Q: The target is a cupin domain-containing protein from Actinomycetota: MKMFVRRHFLIATFVLVSIAGCANESSTAPAVSSQNLLDKVDYTILGDKFSYPATDSPQITSAVITIPAGKETGWHLHEAPLYAYILEGVLEVTYKKVDGTEITNTYNSGEAIMEALQIEHNGKNNTKSDVKILVVSIGSPDLQNTVKLP

The starting design is a 93-residue minibinder: NEADKAKAYRMNFERAERLLSLLRRDAAKLPEKGYDEPRADWERLRRELQALKAEGKSTPENREAVRKLLIEIYATLIKYFTLAQELERKQRQ

Modelled complex:
Amino acid sequence: MKMFVRRHFLIATFVLVSIAGCANESSTAPAVSSQNLLDKVDYTILGDKFSYPATDSPQITSAVITIPAGKETGWHLHEAPLYAYILEGVLEVTYKKVDGTEITNTYNSGEAIMEALQIEHNGKNNTKSDVKILVVSIGSPDLQNTVKLP
Amino acid sequence: NEADKAKAYRMNFERAERLLSLLRRDAAKLPEKGYDEPRADWERLRRELQALKAEGKSTPENREAVRKLLIEIYATLIKYFTLAQELERKQRQ
Repeated sequence: MKMFVRRHFLIATFVLVSIAGCANESSTAPAVSSQNLLDKVDYTILGDKFSYPATDSPQITSAVITIPAGKETGWHLHEAPLYAYILEGVLEVTYKKVDGTEITNTYNSGEAIMEALQIEHNGKNNTKSDVKILVVSIGSPDLQNTVKLP
Repeated sequence: NEADKAKAYRMNFERAERLLSLLRRDAAKLPEKGYDEPRADWERLRRELQALKAEGKSTPENREAVRKLLIEIYATLIKYFTLAQELERKQRQ
């Protein structure tokens, strides 16, 4: 009598655990989702408004830039709008603003920016691992995507 | 140190010359009639830079003068780049 009751109780307990587990798994269905990185932005990281190039001949250029540990891009500016997404690492960018002041921003992996337009800047990897950046230049035949400066 | 300041001084002339070449290009995109000011600004800024370059010495006064001129060149470049883009955009409407 005791062993028969214990066997049926254990079987019922197992069934209840199975039902609870199935209910939790079926409560949500996977769905397409999105996370905005930028949303309807018409200004650069420095707060300056920008426009698309005035052209009927668009020239999209995209690349992955790798900046090894302790290296830097050098001073440059962009004449074309540039979208940047930090794929890996921590990028430090110093800007030489028009009024002669300098500011430094830090961009982490997973961040997207519209880079400064016409404003001189230098990207540095002050870390011990690679920085990798997806860049997209929204260009035209009359614009230089990057102008190197001394 | 003074060596770093002298290097920055020389590099500011190179930056200014580079930015002036962009300003010349952008001024040339503007219509000849009614837009004499951008070309006159380029000519004036170029002459001012050459006068500072001819002084040649990295003194504190000369370093500040070229830095201030570089700021003016930079602001002028952005002004006329923006104007050129606005005029091009209006022509395409």

Where do they meet?

A: Mostly along target loops. Binder helix 1 lies against target L149 and P150, and its R15 and R25 form salt bridges with target E120 and E79, respectively. Helix 3 runs from target V98, past Q118 and L143, to the loop spanning Y52 to D56. All structures and binding effects here are computed, not measured.

Q: What does F81R do in binder helix 3?

A: Predicted affinity falls sharply. Binder F81 rests against target Q118 and L143, and with arginine the complex has no reliable arrangement. A flexible, charged side chain probably replaces that ring poorly.

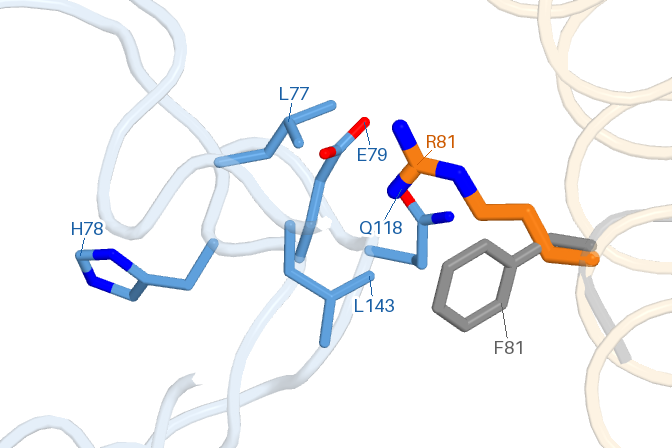
F81R overlaid on the earlier pose, with the old side chain gray, the new one orange, and target E79, Q118 and L143 blue. The close-ups each come from a single predicted structure, whose polar contacts are dashed; only those that persist from model to model count as bonds in the text.

Q: What about F81Y?

A: It is strongly disfavored by the calculation. Tyrosine adds only a hydroxyl to the ring beside target Q118 and L143, yet the binder cannot be placed with confidence. This starting interface may have trouble accommodating a polar group there.

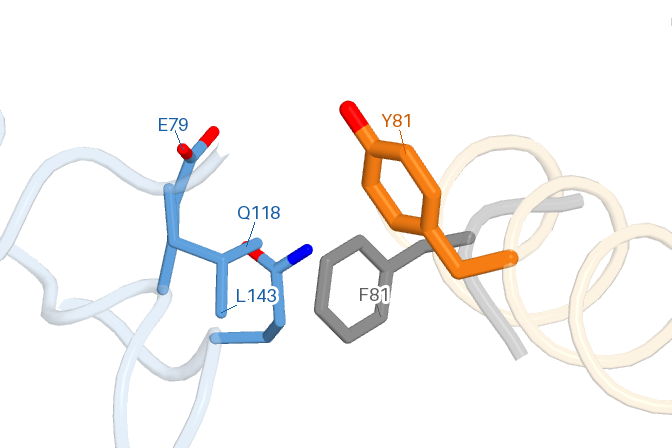
F81Y overlaid on the earlier pose, beside target E79, Q118 and L143.

Q: And I71Y+F81H?

A: This candidate is a poorer predicted binder, and it docks differently. Binder position 71 leaves target D99 and G100 to contact V98, Q118 and I119 and hydrogen-bond with D48. Position 81 moves from target Q118 and L143 to S51 and A54. Neither mutation can be blamed alone.

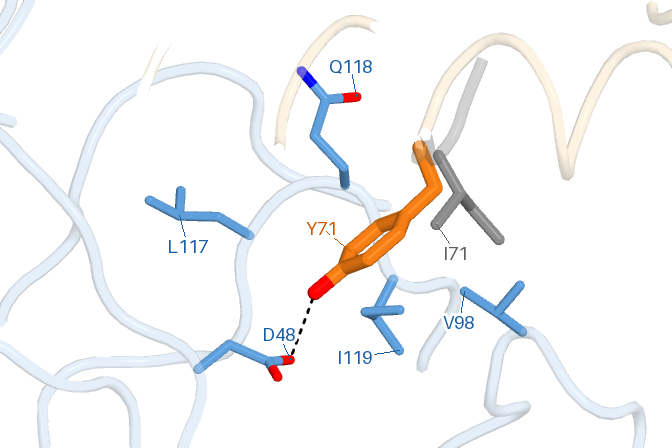
I71Y near target D48, V98, Q118 and I119, with the old binder overlaid on the new pose.

Q: How does Q85M fare?

A: The predicted effect is strongly negative. Binder Q85 only grazes target P53, A54 and L143, but methionine leaves no dependable pose. A polar amide may suit this loop's backbone better, though such light contacts hardly explain so large a drop.

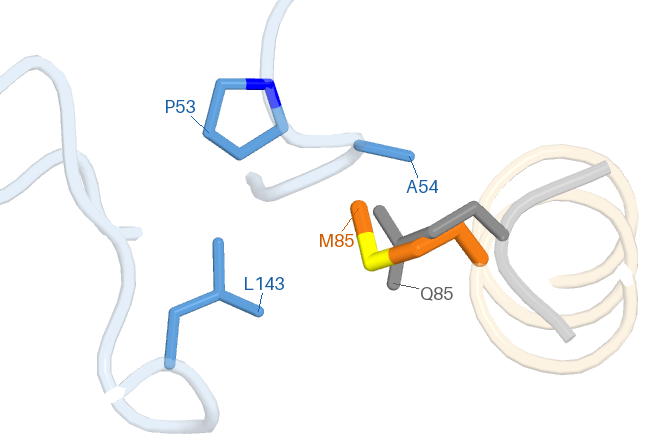
Q85M beside target P53, A54 and L143.

Q: What happens with L77Y?

A: Predicted affinity rises. Leucine on binder helix 3 scarcely reaches target Q118, whereas the longer tyrosine hydrogen-bonds with target E79, a plausible source of the gain. Nearby, binder Y74 and I78 gain contact with target Q118, and binder F81 with target E79, while contacts with target G100 and I119 are lost. This becomes the working design.

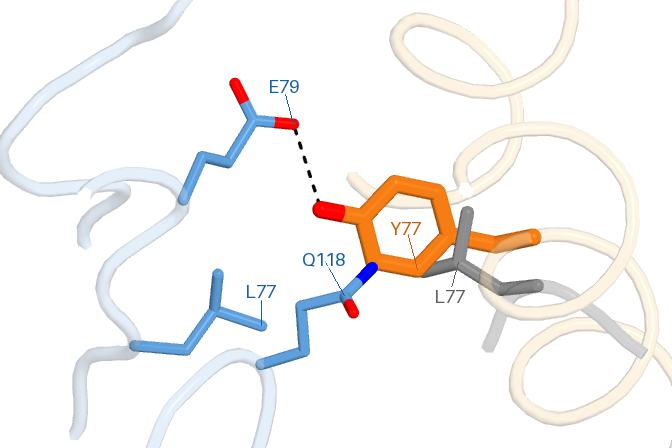
Binder L77Y with target L77, E79 and Q118.

Q: What does adding R25E+Q85N do?

A: It is predicted to diminish binding greatly, leaving the pose uncertain. In the working design, R25 pairs with target E79, and Q85 hydrogen-bonds to the backbone of target A54. Glutamate could repel its acidic neighbor, and the shorter asparagine might miss the backbone, but their effects cannot be separated.

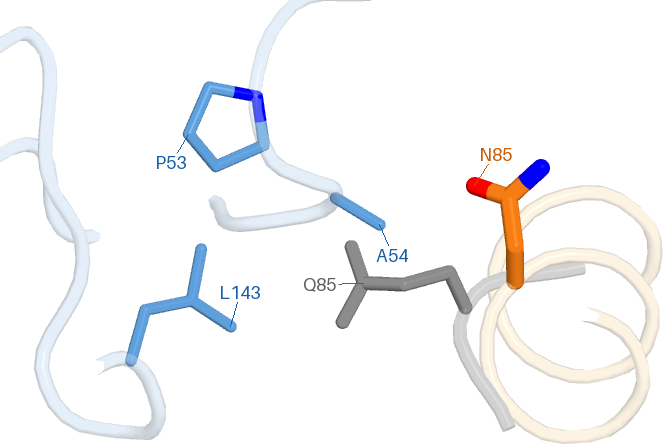
Q85N overlaid on the earlier pose, near target P53, A54 and L143.

Q: And M11E, in binder helix 1?

A: It is favored by the calculation and joins the working design. Both side chains lie against target P150, so the local contact does not explain the gain. Elsewhere, binder R15 and R92 add packing against target E120 and D56, respectively, while binder Y74 loses target Q118 and binder R92 loses a backbone hydrogen bond.

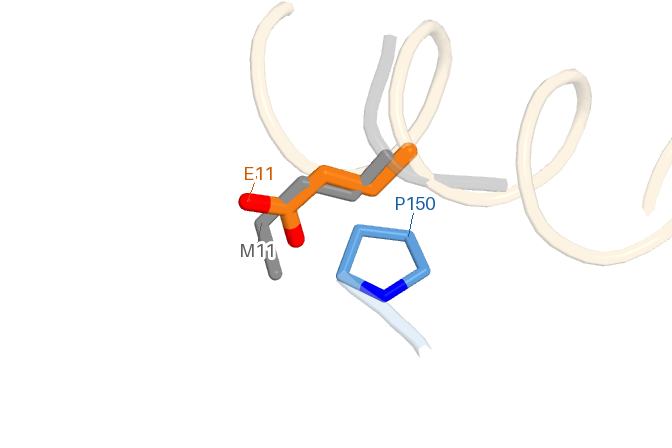
M11E beside target P150.

Q: How does I71L+R92Q compare?

A: Predicted affinity is about the same, so neither mutation is kept. Binder position 71 shifts from target D99 to G100. Position 92 trades its salt bridge with target D56 for a hydrogen bond to the backbone of target A54, still touching T55. These exchanges may offset each other.

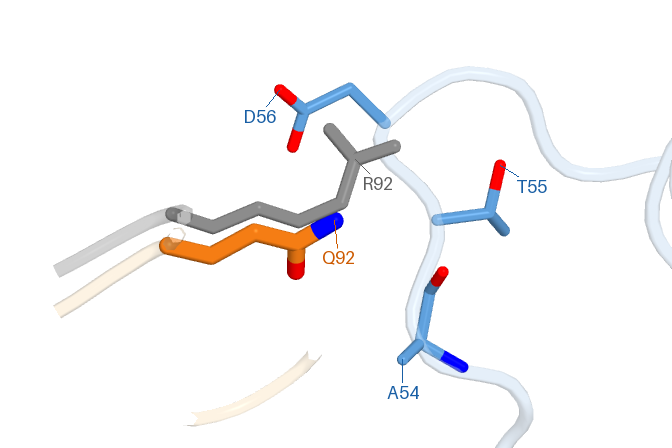
R92Q with target A54, T55 and D56.

Q: What about R18I+K33Y?

A: This candidate is a better predicted binder, and both mutations carry forward. Binder R18 hydrogen-bonds with target Q144 and touches V147 and L149; isoleucine keeps only the L149 contact. A compact hydrophobic side chain may suit that leucine better. Binder position 33 has no persistent target contact before or after, but neither mutation is tested alone.

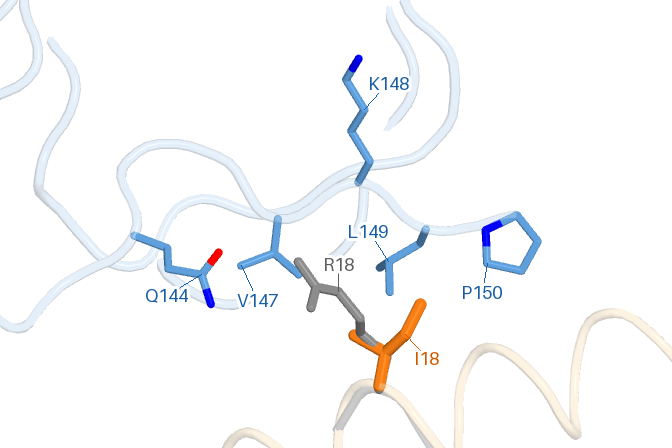
R18I near target Q144, V147 and L149.

Q: What does R25Y do?

A: Predicted affinity falls steeply, and no trustworthy pose emerges. Tyrosine cannot reproduce the salt bridge from binder R25 to target E79. Both candidates that remove this arginine fare badly, suggesting that the charge pair anchors helix 1.

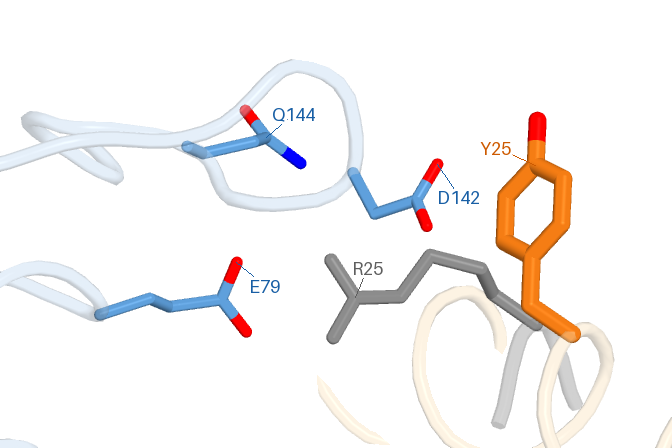
R25Y overlaid on the earlier pose, near target E79, D142 and Q144.

Q: And Y74R, in binder helix 3?

A: It is predicted to boost binding and enters the working design. Tyrosine touches target V98 and Q118 and hydrogen-bonds to the backbones of Q118 and E120. Arginine keeps the V98 contact, lies against target K96 and forms a salt bridge with target E120. That attraction apparently outweighs the lost hydrogen bonds and the lysine's nearby positive charge.

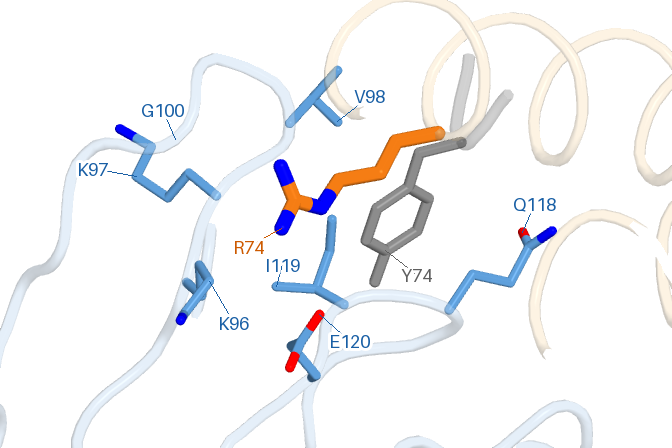
Y74R among target K96, V98, Q118 and E120.

Q: How does F81L fare?

A: The predicted effect is roughly neutral, and phenylalanine stays. Leucine meets the same target residues, E79, Q118 and L143, so an aromatic ring seems dispensable in this setting. New contacts elsewhere, including a salt bridge from binder K29 to target D142, bring no clear advantage.

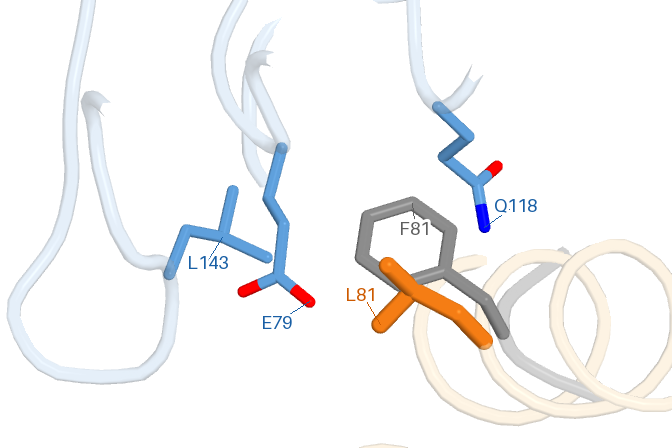
F81L with target E79, Q118 and L143.

Q: What happens with R15V?

A: Predicted affinity barely moves, and the working design stands. Binder R15 touches target L149 and P150, hydrogen-bonds to the P150 backbone and pairs with target E120. Valine retains only packing against the proline. Perhaps binder R74 already satisfies that glutamate, or relief of repulsion from target K96 compensates.

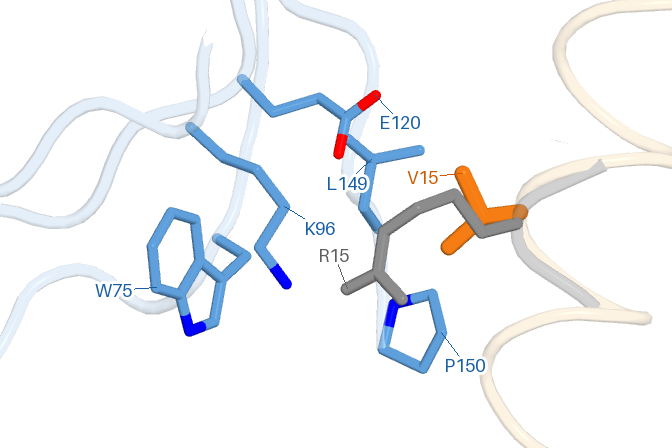
R15V near target K96, E120, L149 and P150.

Q: And the charge reversal E14R?

A: The calculation shows no real preference, so glutamate remains. Either side chain on binder helix 1 rests against target P150 without forming a salt bridge to the target, which may be why charge matters little.

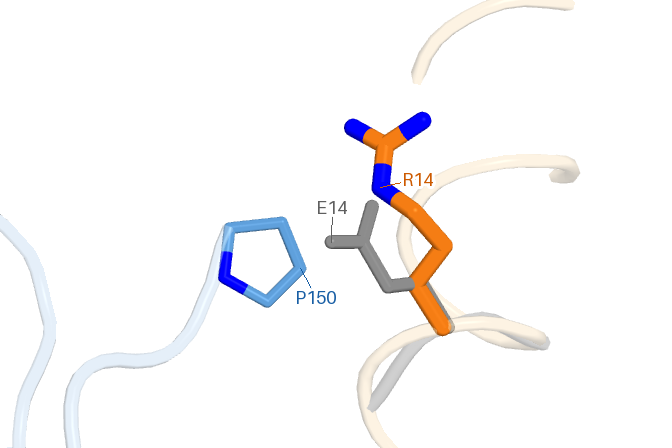
E14R beside target P150.

Q: What about I78E?

A: It is disfavored by the calculation. Binder I78 sits against target Q118, while glutamate loses that contact and comes near target D48. Lost packing and repulsion between the two acids could both contribute.

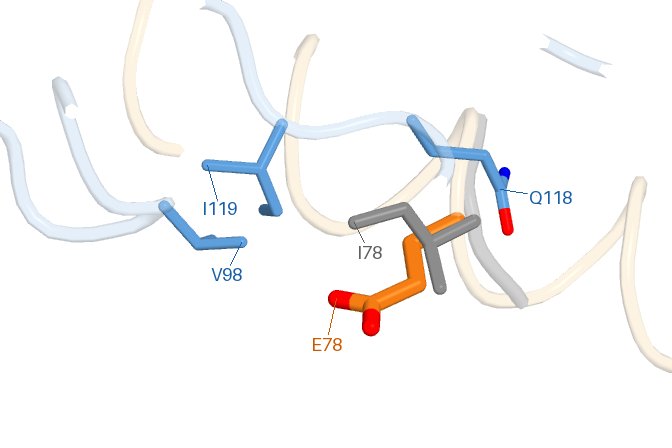
I78E with target V98, Q118 and I119.

Q: How does L22F+I78Y compare?

A: It is a poorer predicted binder, despite broader contacts. Binder position 22 adds target Q144 to V147, and position 78 adds target V98 and I119 to Q118. Meanwhile, binder Q85 loses its hydrogen bond to the backbone of target A54. The bulkier rings may shift how the helices sit, though either mutation could be responsible.

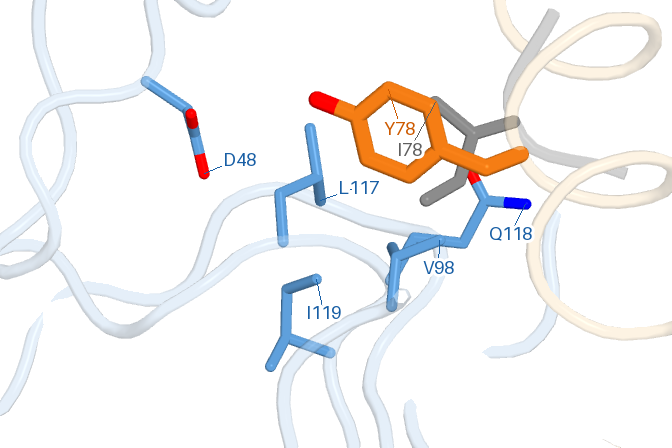
I78Y near target D48, V98, Q118 and I119.

Q: What does F81Y do in the present working design?

A: Predicted binding is essentially unchanged, and the mutation is not kept. Tyrosine preserves packing with target Q118 and L143 and replaces packing against target E79 with a hydrogen bond to its backbone. The same mutation is strongly disfavored in the starting design, so the intervening changes seem to make this position more tolerant.

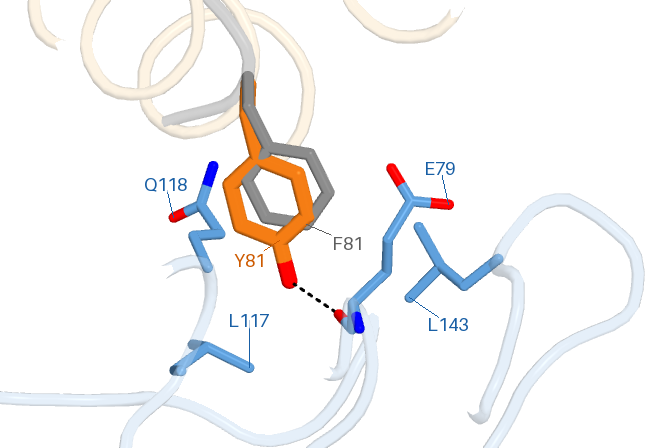
F81Y with target E79, L117, Q118 and L143.

Q: Which design comes out best overall?

A: The one carrying M11E+R18I+K33Y+Y74R+L77Y, a far better predicted binder than the start: NEADKAKAYRENFERAEILLSLLRRDAAKLPEYGYDEPRADWERLRRELQALKAEGKSTPENREAVRKLLIEIRATYIKYFTLAQELERKQRQ

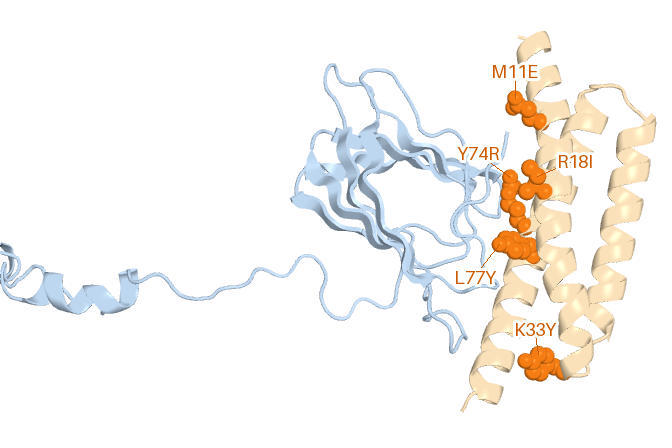
The whole final complex, with the target pale blue, the binder pale orange and the side chains that differ from the start as orange spheres.

Q: What does this target want from a binder?

A: The predictions favor partners for two target glutamates. Target E79 takes a salt bridge from binder R25 and a hydrogen bond from binder Y77, while target E120 pairs with binder R74.

Around these, they favor hydrophobic packing: binder I18 and L22 against target L149 and V147, binder I78 against target Q118, and phenylalanine or leucine at binder position 81 against target Q118 and L143. Support for I18 comes only together with binder Y33. Glutamine is preferred at binder position 85, beside the backbone of target A54, and glutamate over methionine at position 11, for unclear reasons. Binder positions 14, 15, 71 and 92 show some latitude.

The predictions argue against replacing binder R25, or placing an acid at 78, arginine at 81, methionine at 85, or large rings at 22 and 78 together. Such preferences can depend on the rest of the interface, as tyrosine at 81 shows.